Side-chain substitutions in a minibinder against a putative pre-16S rRNA nuclease

The target was a putative pre-16S rRNA nuclease from Myxococcota, possibly a single domain of it: MRRLGIDHGERRVGLALSDETGTFAHPFETWDRKDPKQLVARIAELVEREEVGEIVVGLPLHLDGREGASARRARKLAEALRERTGRPVILWDERLSSLAAERALREGGVKAKDQKGLVDRVAAALLLSSYLDSRQEP

The starting design was a 69-residue minibinder: SDDEDRVIVVMLRILVAKQAKRGARSIESLEAMLEYIQKQREKVENPELLAIIDEIIDGVRKEIERRKQ

Folding the sequences together gives this model.
Amino acid sequence: MRRLGIDHGERRVGLALSDETGTFAHPFETWDRKDPKQLVARIAELVEREEVGEIVVGLPLHLDGREGASARRARKLAEALRERTGRPVILWDERLSSLAAERALREGGVKAKDQKGLVDRVAAALLLSSYLDSRQEP
Amino acid sequence: SDDEDRVIVVMLRILVAKQAKRGARSIESLEAMLEYIQKQREKVENPELLAIIDEIIDGVRKEIERRKQ
């Protein structure tokens, strides 16, 4: 089944999709964050159009594992998506995905000034890839 | 754009590095990965970045052939 990864940031929402077998994650789009109802509706349209079977929402915990405002927003988004789409919605630890995305882009030759919007969708792809790896046999 | 093409290459390098670290791969798994990389290549326009992807493809193909022997 195809899976959708969501990195729910303060100003932007990074999106990633898997292939139809749910094996490989790739960056998809970066959206400007709107009000929660508009966001949920837009994701629901994407879920139908791309035939997404499962949604993975990043849970941005503090490094010590505590939840802050960002983690609470991720949980509220996950609840709303479950209700709106009827799809399973998984909260997945993303404490390291944004830092990894920034490093990967820098090492790949994308300068910091050019990373705007790219970091978000790469972070979503790394988060989704981590989840997919946890579901697969070696 | 060149930056979007670079993102694809970045993601493909991460994929290959992660797969190598996870230990031995079945030929079937490597063939699925090769097919995926080829689909991602179709999205890239920059010739220098296409050359990098072709090097990645060649590496995966050589590993598949090595395992068939």

All structures and effects on binding described here were predicted by computation rather than measured.

The first step, V7L+R22F+A32M+Y36L, underperformed the starting design in silico by a wide margin. Binder V7 had rested against target P27, L118 and V122, R22 had formed a salt bridge with target D133, and Y36 had lain against target F24 while hydrogen bonding to the backbone of A25. A32 had only grazed F24. Phenylalanine and leucine cannot supply those polar bonds, but the variant could not be placed reliably on the target, so the cause remained uncertain.

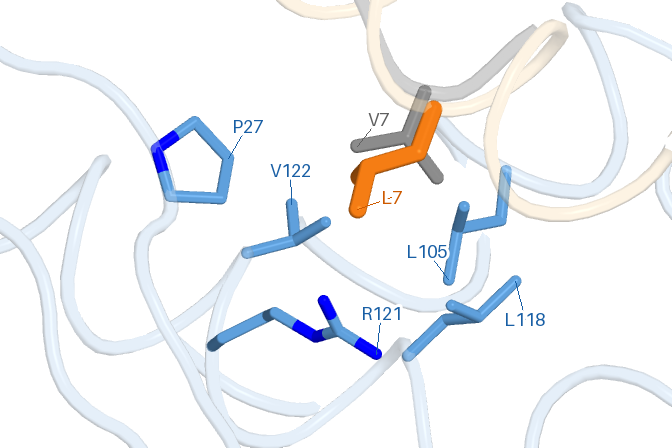
V7L beside target P27, L118 and V122, with the old side chain in gray, the new one in orange and target residues in blue. Here and below, any dashes link polar atoms that lie close in one sampled model; the text counts only contacts that most of the models share.

Next came E4L+R22I+Y36F, which underperformed the starting design in silico. Binder F36 kept the contact with target F24 but, lacking a hydroxyl, lost the hydrogen bond to A25. I22 gave up the salt bridge to target D133, and L4 merely brushed target L118 and R121. The exchange of polar bonds for little new packing probably explained the result.

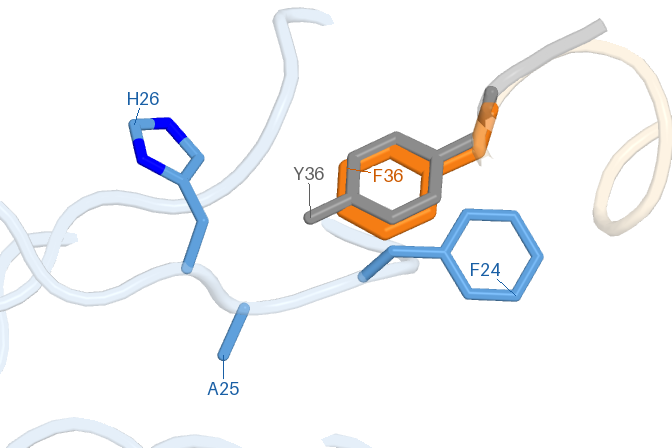
Y36F beside target F24, A25 and H26.

K18R+R25I+Y36V also underperformed the starting design in silico. Binder R18 hydrogen bonded to target S129 but lacked the lysine's salt bridge with D133. V36 touched target T23 and F24 without bonding to A25, and position 25 had no lasting contact as either residue. The binder shifted, parting V7 from target L118 and M11 from target P27, so the changes extended well beyond the substituted sites.

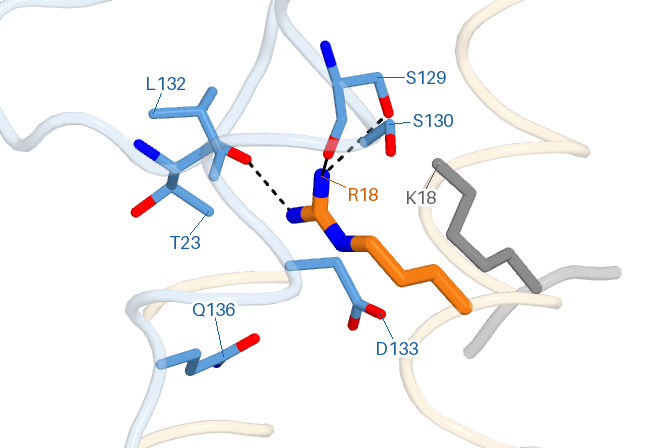
K18R beside target S129, D133 and Q136.

With V10I+K18R+S29H, the variant outperformed the starting design in silico. On the binder's first helix, V10 had touched only target A104, whereas the slightly larger I10 also reached L105 and G108. On the second helix, H29 met target F24, which serine had not contacted. R18 this time kept both the S129 hydrogen bond and the D133 salt bridge, showing that a substitution's contacts can depend on its companions. Binder R22, R25 and A32 also gained contacts, with the target's D133 backbone, Q136 and F24 respectively. Fuller packing was a plausible cause, though no single substitution could be credited. All three were carried forward in the best design so far.

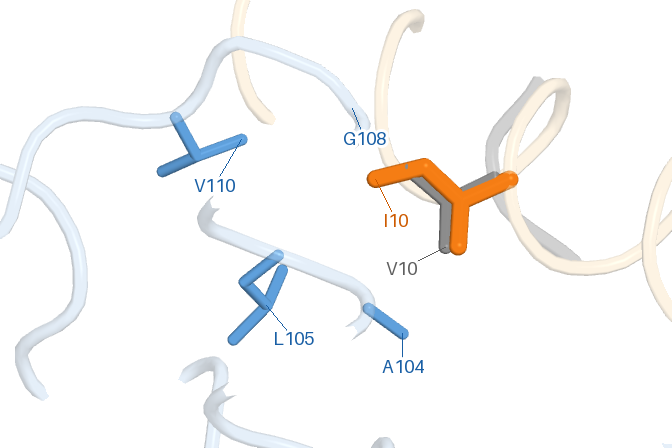
V10I beside target A104, L105 and G108.

The step D3L+E4D+I8V+A24N outperformed that design in silico. Binder D3 had sat near target D114, placing like charges together, and leucine replaced this with a neutral contact. E4 had scarcely reached target R121, while the shorter D4 formed a salt bridge with it. V8 and N24 made no persistent contacts, and binder V7 lost touch with target V122. Better charge matching at the start of the first helix was the likeliest explanation. All four substitutions joined the best design so far.

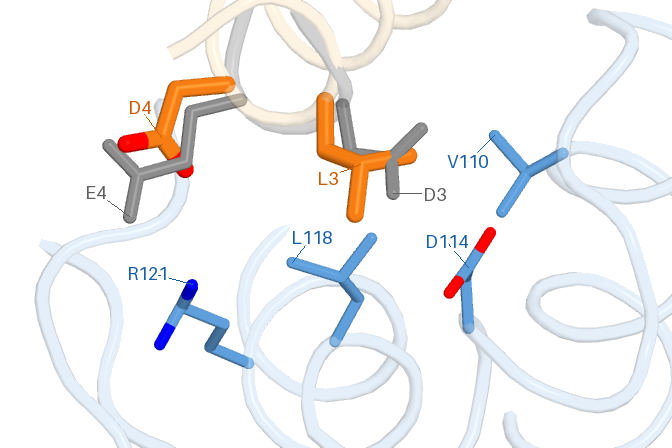
D3L and E4D beside target D114, L118 and R121.

L3F+R6Y+I10K greatly underperformed the best design so far in silico. Binder L3 had contacted target D114, R6 had lain along target V110, and I10 had covered target A104, L105 and G108. A charged lysine would be expected to suit that nonpolar patch poorly, but no dependable bound arrangement emerged to confirm this.

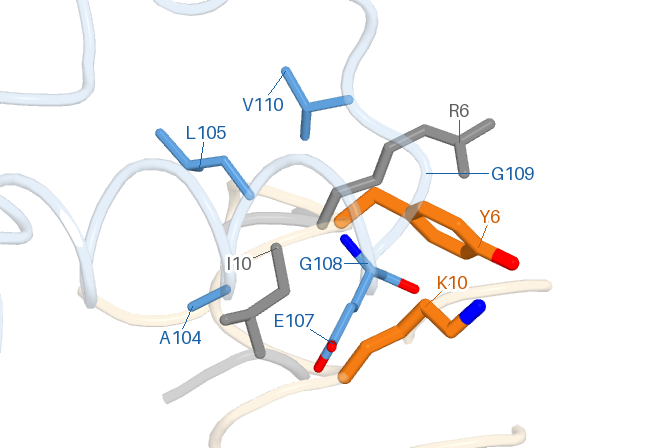
I10K and R6Y, laid onto the earlier design's pose, near target A104, L105, G108 and V110.

For L3D+V7E+R18K+H29S, the result in silico was severe underperformance against the best design so far. Binder E7 put a carboxylate against hydrophobic target L118, and D3 made no lasting contact. K18 touched target L126 in place of bonding to S129 and D133, while S29 left target F24 for T23. The binder moved, and its D4 lost the salt bridge to target R121. Three of these substitutions restored starting residues, so undoing earlier gains may have mattered alongside the new charge.

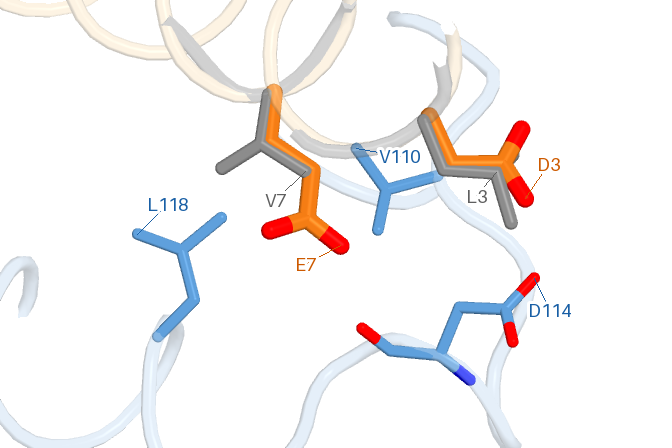
V7E and L3D near target V110, D114 and L118, with the old binder laid onto the new pose.

I14Y+R25K+Y36S fared similarly, heavily underperforming the best design so far in silico. By now binder Y36 lay against target D19 and F24 and hydrogen bonded to H26 and the A25 backbone. Serine also has a hydroxyl, but was apparently too short to do this work. In the binder's loop, K25 lost the arginine's salt bridge to target D133 and hydrogen bond to Q136. Y14 added target A104 to its L126 contact, which evidently did not compensate.

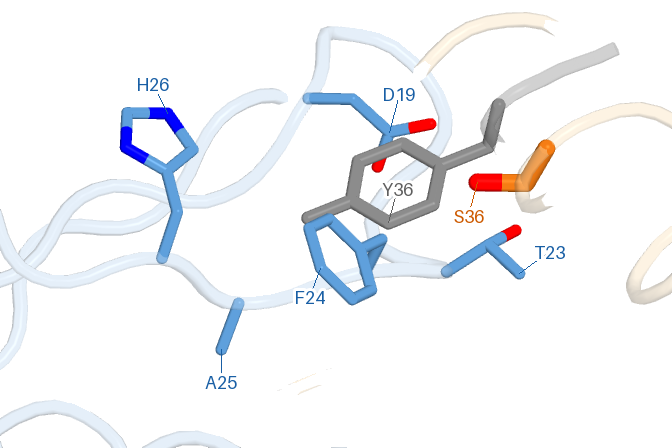
Y36S beside target D19, F24, A25 and H26.

The variant R6Y+V7I+M33H underperformed the best design so far in silico, again by a large margin. Binder Y6 left target V110 and only skimmed G108. I7 touched target P27 as well as L118, and H33 remained against target F24 as methionine had. Elsewhere, binder D4 lost target R121, H29 lost F24 and Y36 lost D19. The added bulk at position 7 and the ring at position 6 may have disturbed the seating of the helices.

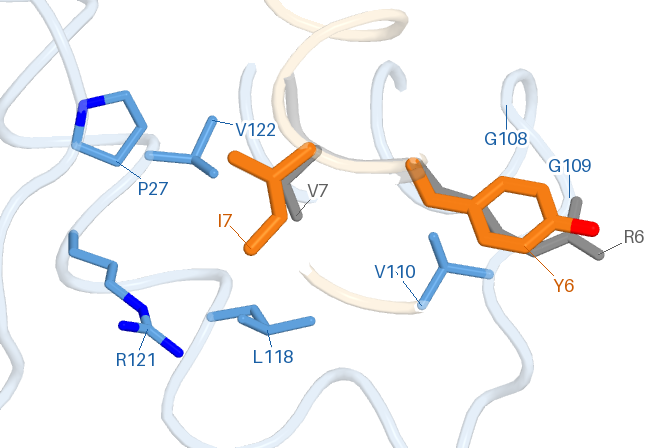
V7I and R6Y beside target P27, G108, V110 and L118.

L3F+V7M+M11V+R22Q led to pronounced underperformance in silico relative to the best design so far. Binder F3 spread across target V110, D114 and L118, and M7 exchanged L118 for P27, R121 and V122. However, the shorter V11 kept only target P27, where methionine had also reached A125, and Q22 lost the arginine's hydrogen bonds to the backbone of target D133 and Q136. Wider contact at the start of the helix seemingly did not offset these losses farther along it.

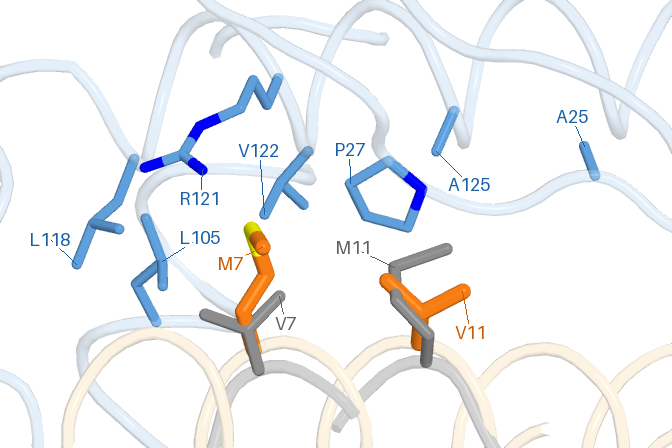
V7M and M11V beside target P27, L118, R121, V122 and A125.

In silico, L3Y+M11Y+Q40N strongly underperformed the best design so far. Both tyrosines found partners: binder Y3 hydrogen bonded to target R121 and the K116 backbone, while Y11 bonded to the target's A25 backbone and touched H26, P27 and A125. N40 lost only a marginal contact with H26. Yet binder I10 came away from target A104 and G108, and R22 from Q136. The large rings may have made their own contacts at the expense of the surrounding fit.

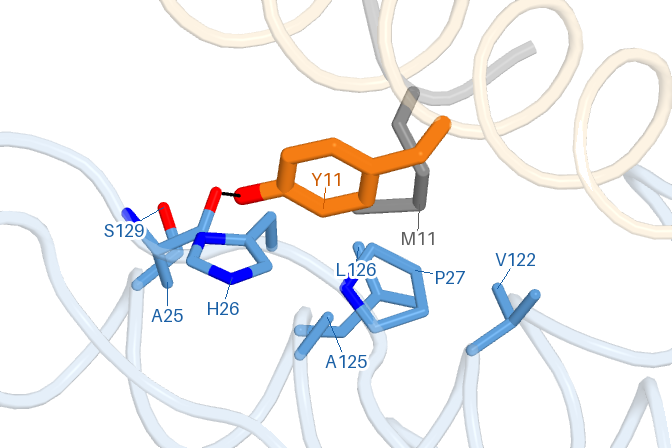
M11Y beside target A25, H26, P27 and A125.

The next step, R6M+R25D+Y36Q, underperformed the best design so far in silico. Binder M6 stayed against target V110 and also touched G109. D25 lost the arginine's bonds to target D133 and Q136, as would be expected of an acid replacing the partner of another acid. Q36 hydrogen bonded to target D19 and touched T23 but abandoned F24, A25 and H26, suggesting that a polar tip alone could not replace the tyrosine.

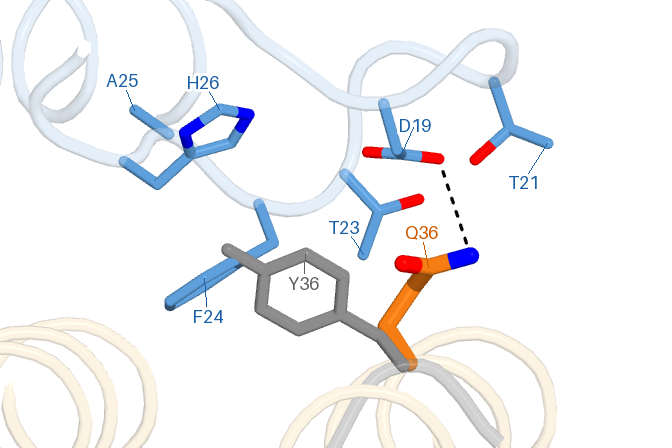
Y36Q beside target D19, T23, F24, A25 and H26.

Q19V+E28R+K39R outperformed the best design so far in silico. Binder positions 19 and 28 had no sustained target contact before or after. K39 had formed a salt bridge with target E20, whereas R39 only grazed target D19. Binder R25 gained a hydrogen bond to the target's E137 backbone, but R18 lost its bond to S129. These contacts did not explain the improvement, although the added positive charge may have suited the acidic target residues nearby. All three substitutions were kept in the best design so far.

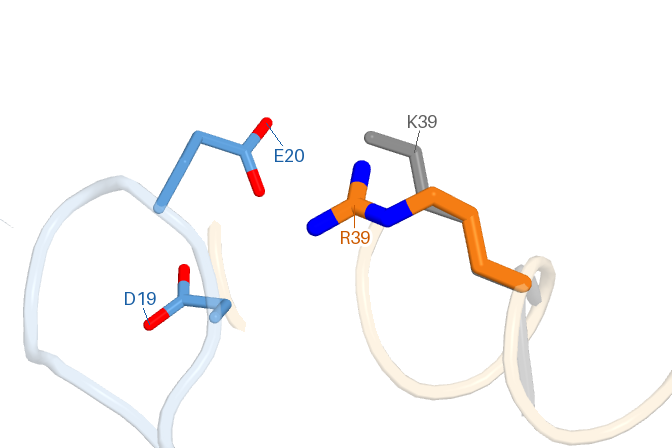
K39R beside target D19 and E20.

Against this updated design, R6L+I14M+R25Q underperformed in silico. Binder R6 had come to hydrogen bond to the target's G108 backbone while lying along G109 and V110, and leucine retained only V110. Q25 gave up the bonds to target D133, Q136 and E137. M14 added target A104 and binder R22 took up bonds to D133 and Q136, but these gains apparently fell short of replacing the two arginines.

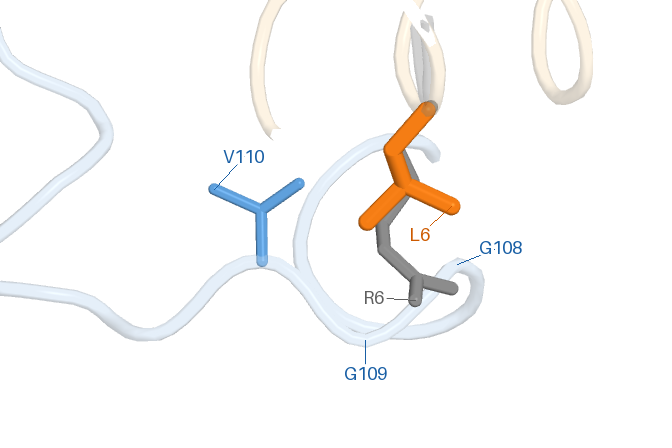
R6L beside target G108, G109 and V110.

I10R+M11E+H29S+K68R substantially underperformed the best design so far in silico. Two hydrophobic residues on the binder's first helix became charged, and the binder shifted. R10 hydrogen bonded to the backbone of target L105 and G108 but left A104, while E11 left target A125 and paired with R121, which binder D4 lost. S29 traded target F24 for the T23 backbone, and position 68 stayed out of contact. The new polar bonds probably could not repay the loss of the original nonpolar fit.

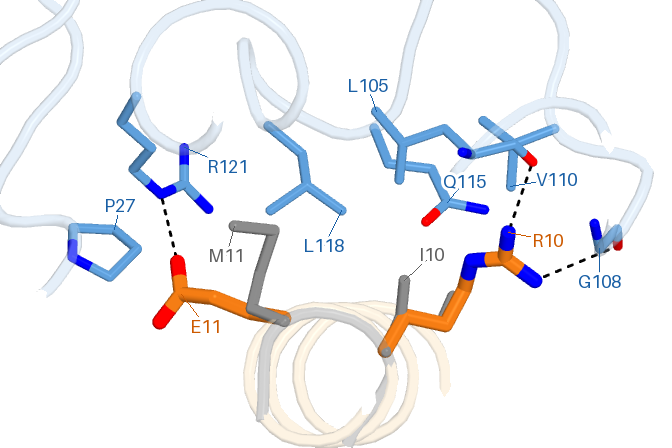
I10R and M11E near target P27, L105, G108 and R121, with the old binder laid onto the new pose.

M11E+G23R+R25I likewise underperformed the best design so far in silico by a wide margin. Binder E11 lay against target H26 and P27, losing A125 and finding no salt bridge. I25 could make none of the arginine's bonds to target D133, Q136 and E137, and R23, like the glycine before it, had no regular partner. An unpaired charge at a largely hydrophobic site and the loss of the loop's bonds were both plausible causes.

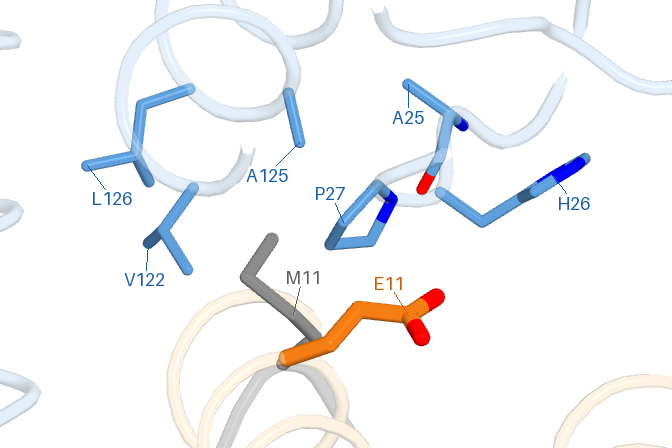
M11E beside target H26, P27 and A125.

With M11L+I14V+Y36Q, the variant markedly underperformed the best design so far in silico. Binder L11 kept target P27 and A125 and added F24 and L126, while V14 still touched L126. Q36 again turned to target D19 and T23 in place of F24, A25 and H26. Binder H29 and A32 also lost F24, and D4 lost R121. The second helix's weakened hold on F24 may have contributed, though the two conservative substitutions could not be ruled out.

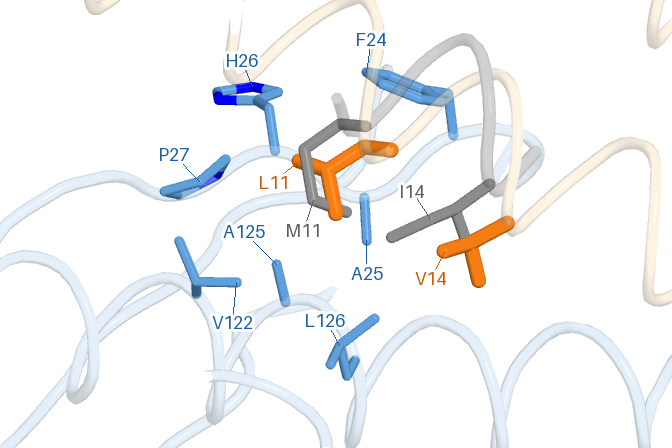
M11L and I14V beside target F24, P27, A125 and L126.

D4E+R6D+K43E underperformed the best design so far in silico, and the gap was large. Binder D4 had paired with target R121, R6 had engaged the target's G108 to V110 loop, and K43 had only brushed target H26. Aspartate cannot donate the side-chain hydrogen bond that R6 had supplied, and the binder became more negative overall. With no trustworthy bound model, these explanations remained conjecture.

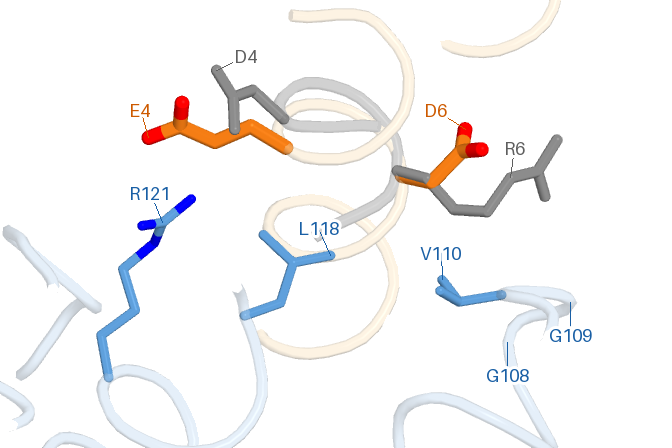
R6D and D4E, laid onto the earlier design's pose, near target G108, V110 and R121.

The best design overall carried D3L+E4D+I8V+V10I+K18R+Q19V+A24N+E28R+S29H+K39R. It far outperformed the starting design in silico, and its interface was predicted with confidence.

Its sequence was: SDLDDRVVVIMLRILVARVAKRGNRSIRHLEAMLEYIQRQREKVENPELLAIIDEIIDGVRKEIERRKQ

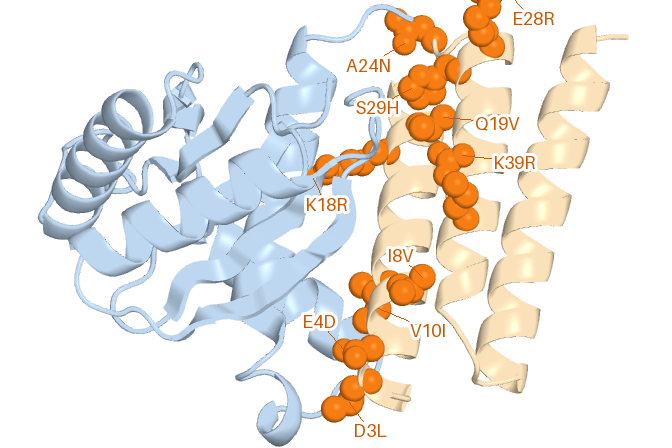
The final complex, with the target in pale blue, the binder in pale orange and side chains that differ from the start as orange spheres.

For this target, the predictions favored a hydrophobic stripe of moderately sized side chains on the binder's first helix: V7 against target L118, I10 against A104, L105 and G108, M11 against P27 and A125, I14 against L126, and L15 against F24. On the second helix, they favored surrounding target F24 with H29, A32, M33 and Y36, the tyrosine supplying both a ring and hydrogen bonds to target A25 and H26. At the edges, they favored neutral L3 beside target D114, acidic D4 opposite R121, R6 along the G108 to V110 loop, and R18, R22 and R25 facing D133, Q136 and E137.

The predictions disfavored charges at binder positions 7, 10 and 11, aromatic rings at 3, 6, 11 and 14, larger side chains at 7, and every tested replacement of M11, Y36, R6, R22 or R25, even when the new residue gained contacts. Because the substitutions were always made in groups, these preferences were inferences from recurring patterns.